# Nanobody substitutions at a helical site on a DUF892 family protein

A phenylalanine lay at the heart of the site, on a helix of the target, a DUF892 family protein from Nitrososphaerota. All structures and binding effects described here were computed, and none was measured.

Target sequence: MTLEEGLELIDNYKKGIEKFLETLPEQSVQLGTEMVKTLTMNAKNEIKNLESIEKALKRPPKYESGLSE

Starting nanobody: EVQLLESGGGEVQPGGSLRLSCAASGFTFNTPVMSWYRQAPGKQREWVSYILRDGTINYAESVKGRFTISRDNAKNTLYLQMSSLRAEDTAVYYCAKISYFYYDSNGNYTLAVWGQGTLVTVKP

Predicted structure:
Amino acid sequence: MTLEEGLELIDNYKKGIEKFLETLPEQSVQLGTEMVKTLTMNAKNEIKNLESIEKALKRPPKYESGLSE
Amino acid sequence: EVQLLESGGGEVQPGGSLRLSCAASGFTFNTPVMSWYRQAPGKQREWVSYILRDGTINYAESVKGRFTISRDNAKNTLYLQMSSLRAEDTAVYYCAKISYFYYDSNGNYTLAVWGQGTLVTVKP
């Protein structure tokens, strides 16, 4: 798996979770308010974790960052 | 396609125990949430317990200390161990699998797949 393939997989997962968050309020009758609250927090935390991984993977090597000045 | 099948329901005396199973087919078991719900006759479906992908577990207050949720990822199976059963636990028990990527039989996006349920009767 290349870096670009890994970043694309992360982006696709984030988009799926974002769709889930958009749809979740419509499901509150079926799932109940406690479950909707738990799912919202868990999904937002998963997006934050994916964004942290994405940022780390995009970070240039330490030596290259020193050269850009 | 994801399908869920509950089993293990039956009749039991007050104070008795049952173990419910929910077999999942069609994919790996690693989803954000697996959950148990129940519906007593004439009542709305209520949440019983969930387990998150990271293993975090929670219970409705009415079953805390008496019910234990668990899963076996290798078998794609969710369990509910019920102990100290009471008449108010009589219900049809449903498992639910909640995922970011489900589509229902009509092709519509959906958050959850539900089983058909298994009946638990606690005799008065």
């Amino acid at each position: 798996m290349t870096l670009e393939e890994g970043l694309e997989l992360i982006d696709n997962y984030k988009k799926g979770i974002e769709k889930f968050l958009e749809t979740l309020p419509e499901q509150s009758v079926q799932l109940g308010t406690e479950m909707v609250k738990t799912l919202t927090m868990n999904a937002k935390n998963e997006i934050k974790n994916l964004e942290s991984i994405e940022k780390a993977l995009k970070r240039p090597p330490k030596y290259e960052s020193g050269l850009s000045e | 396609e994801v399908q869920l099948l509950e089993s293990g329901g039956g009749e039991v005396q007050p104070g008795g125990s049952l173990r419910l199973s929910c077999a999942a087919s069609g994919f790996t078991f690693n989803t954000p949430v697996m959950s148990w719900y129940r519906q007593a006759p004439g009542k709305q479906r209520e949440w019983v317990s969930y387990i998150l992908r990271d293993g975090t577990i929670n219970y409705a207050e009415s079953v805390k200390g008496r019910f234990t949720i668990s899963r076996d990822n290798a078998k794609n199976t969710l369990y509910l161990q019920m102990s100290s059963l009471r008449a108010e636990d009589t219900a049809v028990y449903y498992c639910a699998k909640i995922s970011y990527f489900y589509y229902d039989s009509n092709g519509n996006y959906t958050l959850a797949v539900w089983g058909q349920g298994t009946l638990v009767t606690v005799k008065p």

That phenylalanine, target F20, was surrounded by I98, Y100, Y109 and L111 of the binder's CDR3 loop. Binder Y37 and W114 covered target L31, binder V33 and Y50 met target M35, and binder R53 formed a salt bridge with target E46. Each mutant was made from the best design so far and compared with it. All substitutions were in the binder.

## Y109F

Y109F was predicted to weaken binding. The original tyrosine lay against target K19, F20 and T23, whereas the mutant could not be placed reliably. Phenylalanine lacks only the hydroxyl, which had no modelled hydrogen bond to the target, so the contacts did not explain the loss.

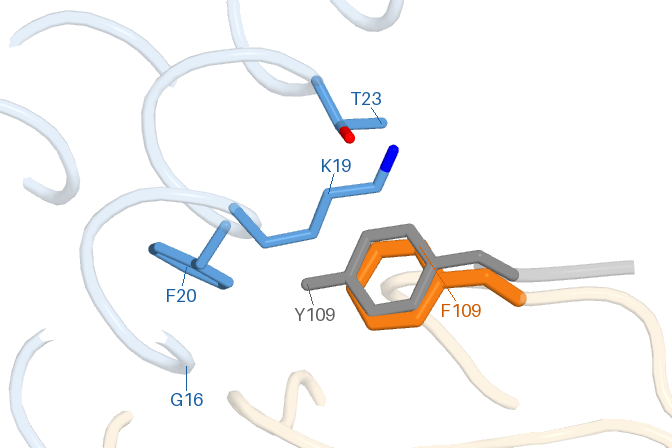
Y109F beside target K19, F20 and T23, with the old side chain in gray, the new one in orange and target residues in blue. Each close-up shows one of several predicted models, with close polar atoms joined by dashes; only those that persist from model to model count as bonds in the text.

## Y109L

With Y109L, predicted affinity fell. No dependable binding arrangement emerged. Leucine is hydrophobic but shorter and branched, and may have covered target K19, F20 and T23 less well than a flat ring.

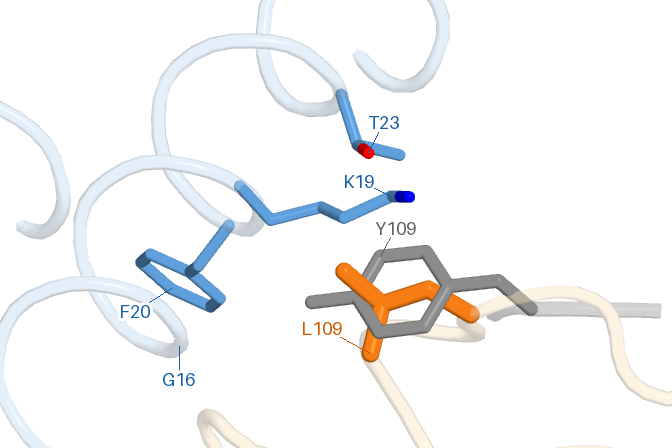
Y109L with target G16, K19, F20 and T23.

## Y109W

The Y109W mutant was less likely to bind, by the model. Its position on the target was uncertain. Tryptophan kept an aromatic surface available for target F20, which suggested that aromatic character alone could not replace tyrosine's shape and polar tip.

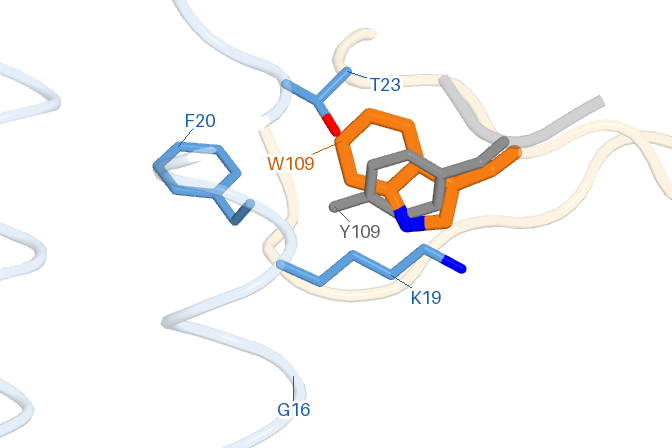
Y109W near target K19, F20 and T23.

## P32K

P32K, in CDR1, was computed to be strongly unfavorable. The proline had only grazed target N42, and the mutant gave no trustworthy complex. Proline restricts the backbone, so its removal may have disturbed the loop, although the long, charged lysine could also have been responsible.

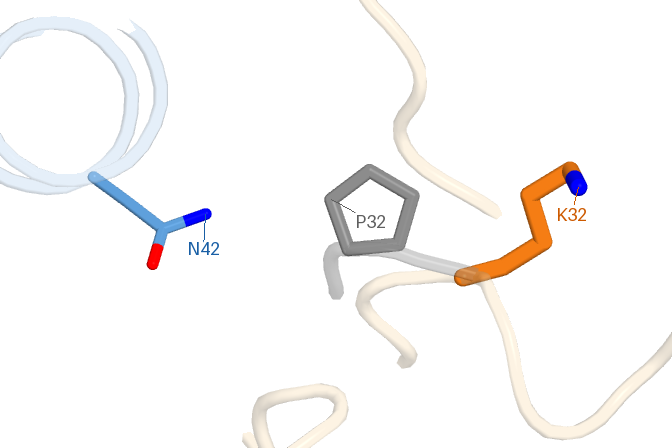
P32K near target N42, with the mutant overlaid on the earlier design's pose.

## L111R

Predicted affinity dropped with L111R. The leucine had nestled among target F20, T23, L24 and Q27; the arginine could not be located with confidence. Bringing a charge against this partly hydrophobic patch would probably carry a cost in lost hydration.

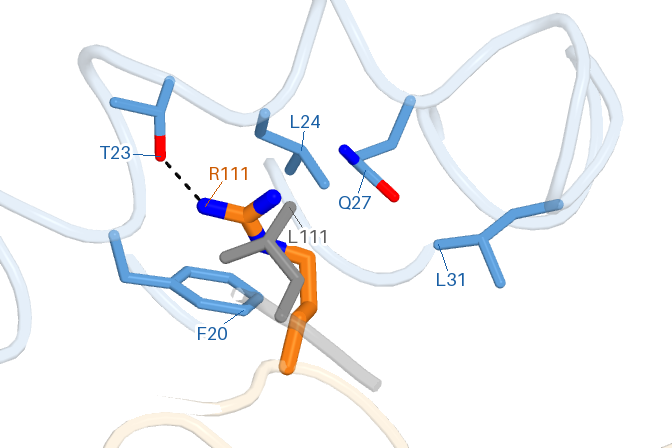
L111R among target F20, T23, L24 and Q27.

## Y100F/L111V

Y100F/L111V left predicted binding essentially unchanged and was not kept. Binder F100 retained target I17 and F20 and reached A43, but lost tyrosine's packing and hydrogen bond with target E46. The shorter V111 held target F20, T23 and Q27 while giving up L24. The surviving hydrophobic contacts may have sufficed, or opposing effects may have cancelled.

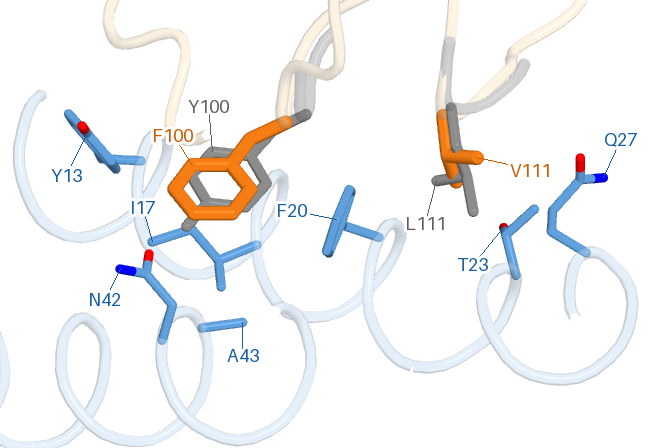
Y100F/L111V with target I17, F20, T23, Q27 and A43.

## S35E

S35E was predicted to weaken binding sharply. The small CDR1 serine had made marginal contact with target M35, and no reliable complex was obtained with glutamate. A longer, charged side chain plausibly found too little room or water beside the methionine.

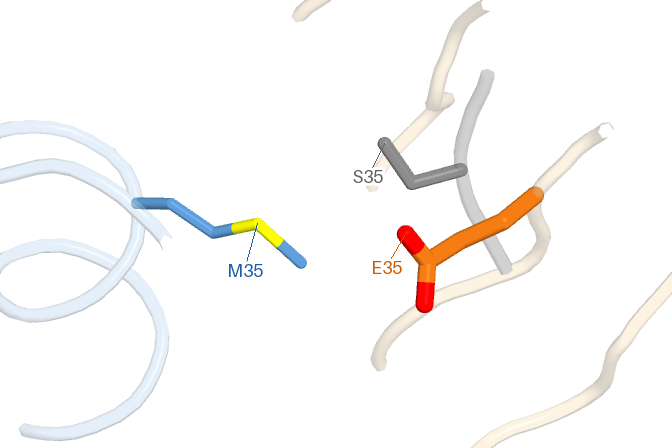
Binder S35E beside target M35.

## L52R/Y100F

By the model, L52R/Y100F was much less likely to bind. Binder L52 had skirted target T38 and N42, and Y100 had hydrogen-bonded to target E46; the mutant's contacts were unresolved. Because Y100F had been tolerated alongside L111V, the arginine was the likelier cause, though it was never tested alone.

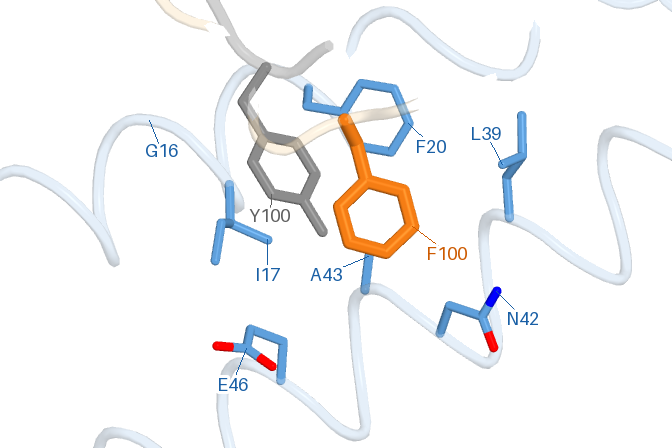
The Y100F substitution of this pair, with target I17, F20, A43 and E46.

## L111W

L111W was computed to be unfavorable. The mutant had no convincing placement, and the bulky indole may have been too large for the space leucine occupied between target F20, T23, L24 and Q27.

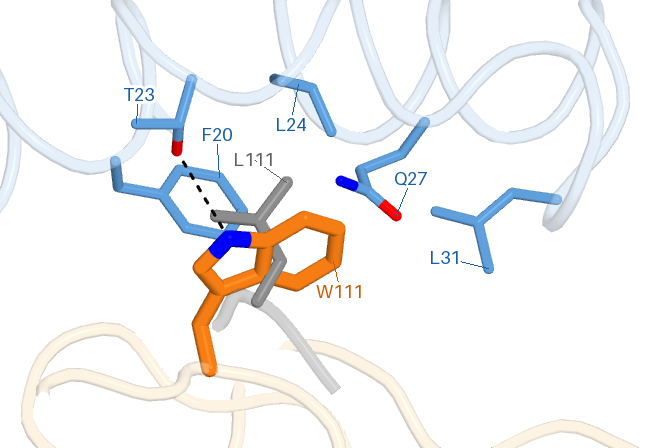
L111W facing target F20, T23, L24 and Q27.

## S35W/Y109W

Predicted affinity fell steeply for S35W/Y109W. Its interface could not be modelled with confidence. The loss exceeded that of Y109W alone, suggesting that tryptophan at binder position 35 added a penalty, perhaps by crowding target M35.

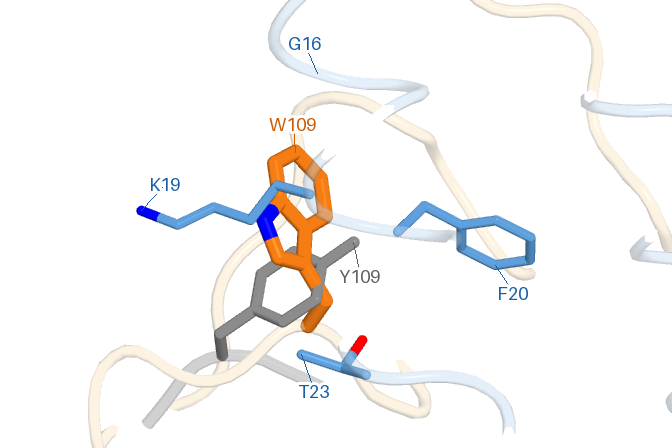
The Y109W substitution of this pair, with target K19, F20 and T23.

## Y109P/L111I

Y109P/L111I was predicted to weaken binding, so the starting nanobody remained the best design so far. Both original side chains had touched target F20 and T23, and the new contacts were uncertain. Losing the tyrosine was a plausible cause, given the earlier mutants, but its effect could not be separated from the isoleucine's.

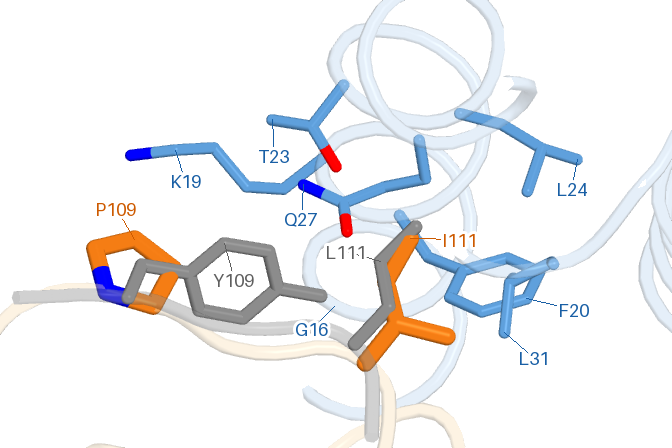
Y109P/L111I with target K19, F20, T23, L24 and Q27.

## L52Q

L52Q, in CDR2, was predicted to strengthen binding and was carried forward. Where leucine had only brushed target T38 and N42, glutamine formed a hydrogen bond to N42. A neutral amide, able to both donate and accept, probably suited this polar spot better. Elsewhere, binder Y100 gained contact with target A43, and binder I98 lost target M35.

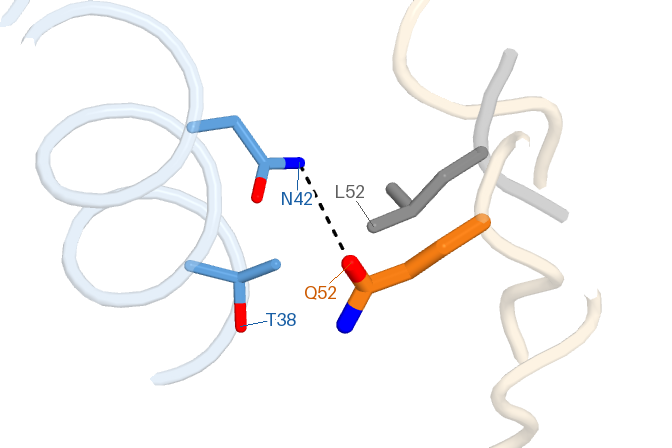
L52Q beside target T38 and N42.

## Y50D/R53G

Y50D/R53G lowered predicted affinity and was set aside. Aspartate still touched target M35 but lost tyrosine's packing and hydrogen bond with target T38. Glycine abolished the salt bridge to target E46. Either loss could have contributed.

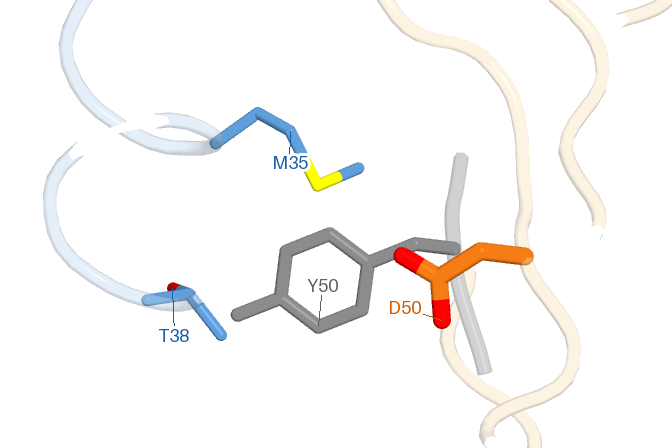
The Y50D substitution of this pair, with target M35 and T38.

## N30G

N30G, in CDR1, was computed to be favorable and joined L52Q in the best design so far. Asparagine had hydrogen-bonded to target Y13, which glycine scarcely reached, so the contacts did not account for the gain. Glycine's backbone freedom may have eased the loop's conformation.

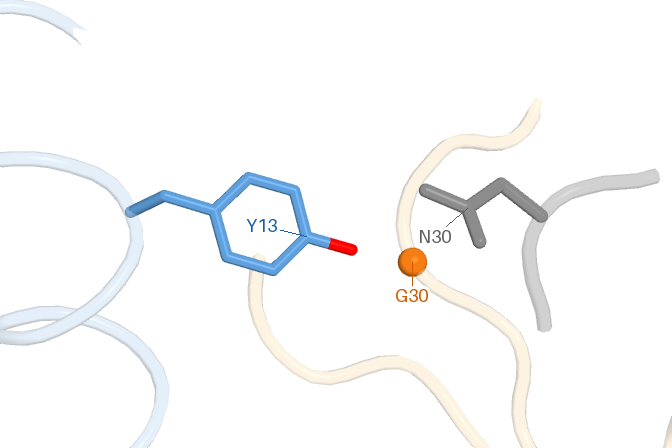
N30G near target Y13, with the previous binder overlaid on the new pose.

## N58R/Y109F

The N58R/Y109F mutant was far less likely to bind, by the model. Like asparagine before it, binder R58 only skimmed target E34, forming no salt bridge. Binder F109 kept target K19, F20 and T23, but Y100 lost its hydrogen bond to target E46. Y109F alone had been unfavorable in the starting design, so both substitutions may have played a part.

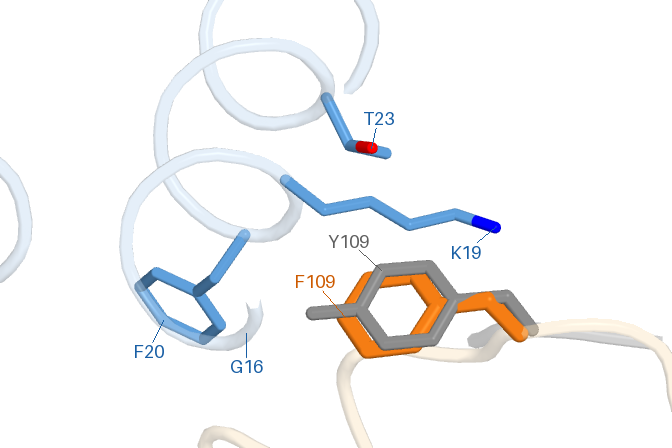
The Y109F substitution of this pair, with target K19, F20 and T23.

## Y50V/Y100L

Y50V/Y100L caused a large fall in predicted affinity. Binder Y50 had engaged target M35 and T38, while Y100 by then spanned target Y13, I17, F20, A43 and E46. No reliable arrangement was found for the mutant. The smaller aliphatic side chains could make neither tyrosine's hydrogen bond and probably filled the interface less well.

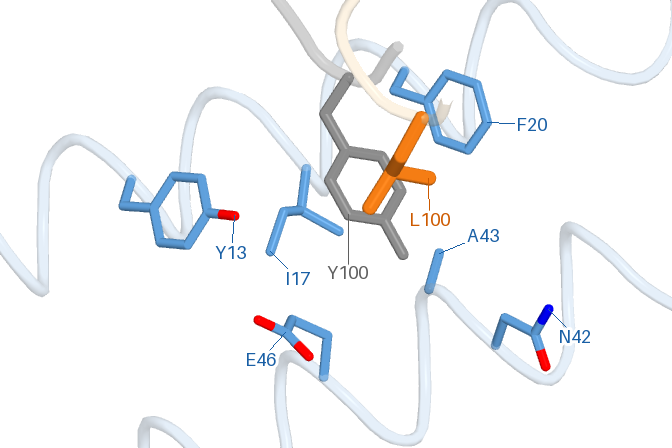
The Y100L substitution of this pair, with target Y13, I17, F20, A43 and E46.

## Y102N/L111P

Predicted affinity rose with Y102N/L111P, and both substitutions were retained. Binder position 102 had no persistent target contact before or after, and proline kept leucine's contacts with target F20, T23, L24 and Q27. Binder W47 took the place of V33 against target M35, and binder Y50 lost its hold on target T38. Proline may have stiffened CDR3 in a suitable shape, although this pair alone could not assign the credit.

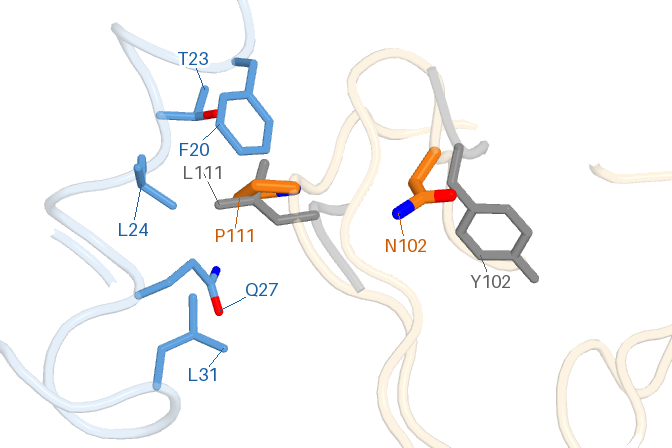
Y102N/L111P with target F20, T23, L24 and Q27.

## Y100Q

Y100Q was computed to be highly unfavorable. Glutamine kept only target F20, losing Y13, I17, A43 and the hydrogen bond to E46. Among other shifts, binder F101 left target G16 and binder P111 left target L24. Since phenylalanine had been tolerated here in one pairing, the ring appeared to matter more than the hydroxyl.

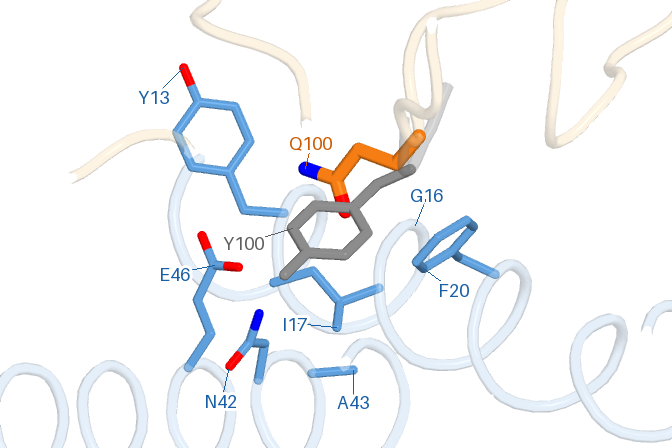
Y100Q among target Y13, I17, F20, A43 and E46.

## P111L

P111L, which restored leucine while keeping N102, was predicted to weaken binding. Leucine touched the same target residues as proline, but the R53 salt bridge to target E46 and the Y100 contact with target Y13 disappeared. Binder V33 regained target M35 from W47, and Y50 again hydrogen-bonded to target T38. This reversal isolated a benefit of proline, possibly in how the whole binder was seated.

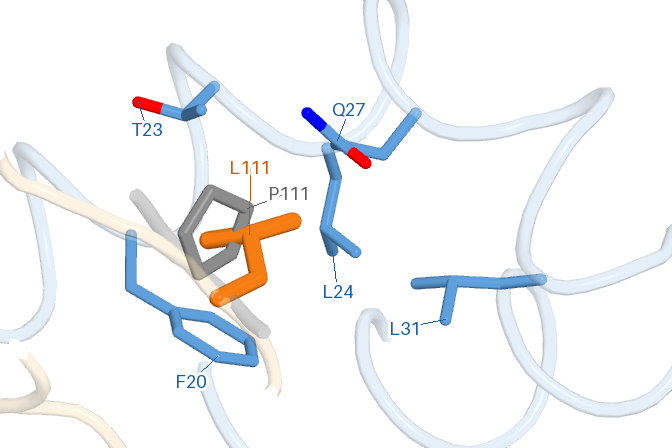
P111L against target F20, T23, L24 and Q27.

## N30G/L52Q/Y102N/L111P

The best design overall carried N30G/L52Q/Y102N/L111P. By the model, it was far more likely to bind than the starting nanobody, and its interface was predicted with moderate confidence.

Final sequence: EVQLLESGGGEVQPGGSLRLSCAASGFTFGTPVMSWYRQAPGKQREWVSYIQRDGTINYAESVKGRFTISRDNAKNTLYLQMSSLRAEDTAVYYCAKISYFNYDSNGNYTPAVWGQGTLVTVKP

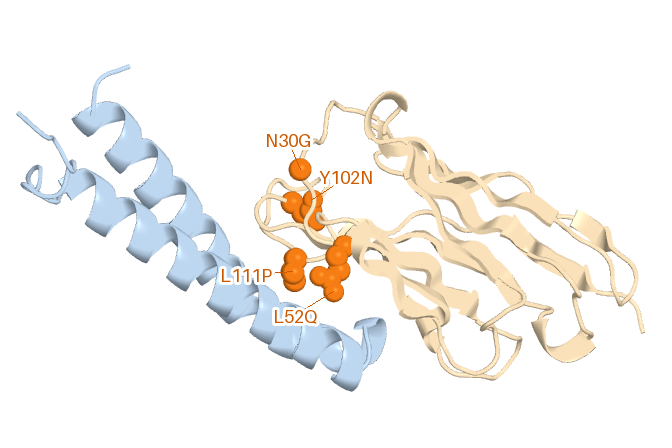
The whole final complex, with the target in pale blue, the binder in pale orange and side chains that differ from the start as orange spheres.

## What the predictions favored at this site

The predictions favored a CDR3 that enclosed target F20: an aromatic ring at binder position 100, tyrosine specifically at 109, and a compact nonpolar residue at 111, where proline did best. Binder I98 and F101 extended this surface, while Y37 and W114 covered target L31 and W47 met target M35, though none of these was varied. In CDR2, the favored design had neutral glutamine at 52, Y50 against target M35 and R53 paired with target E46; the last two were changed only in double mutants. In CDR1, glycine at 30, proline at 32 and a small serine at 35 were preferred.

The changes to avoid, by the model, were charge or bulk at binder positions 35 and 111, lysine at 32, loss of the ring at 100, any tested replacement of Y109, and probably arginine at 52.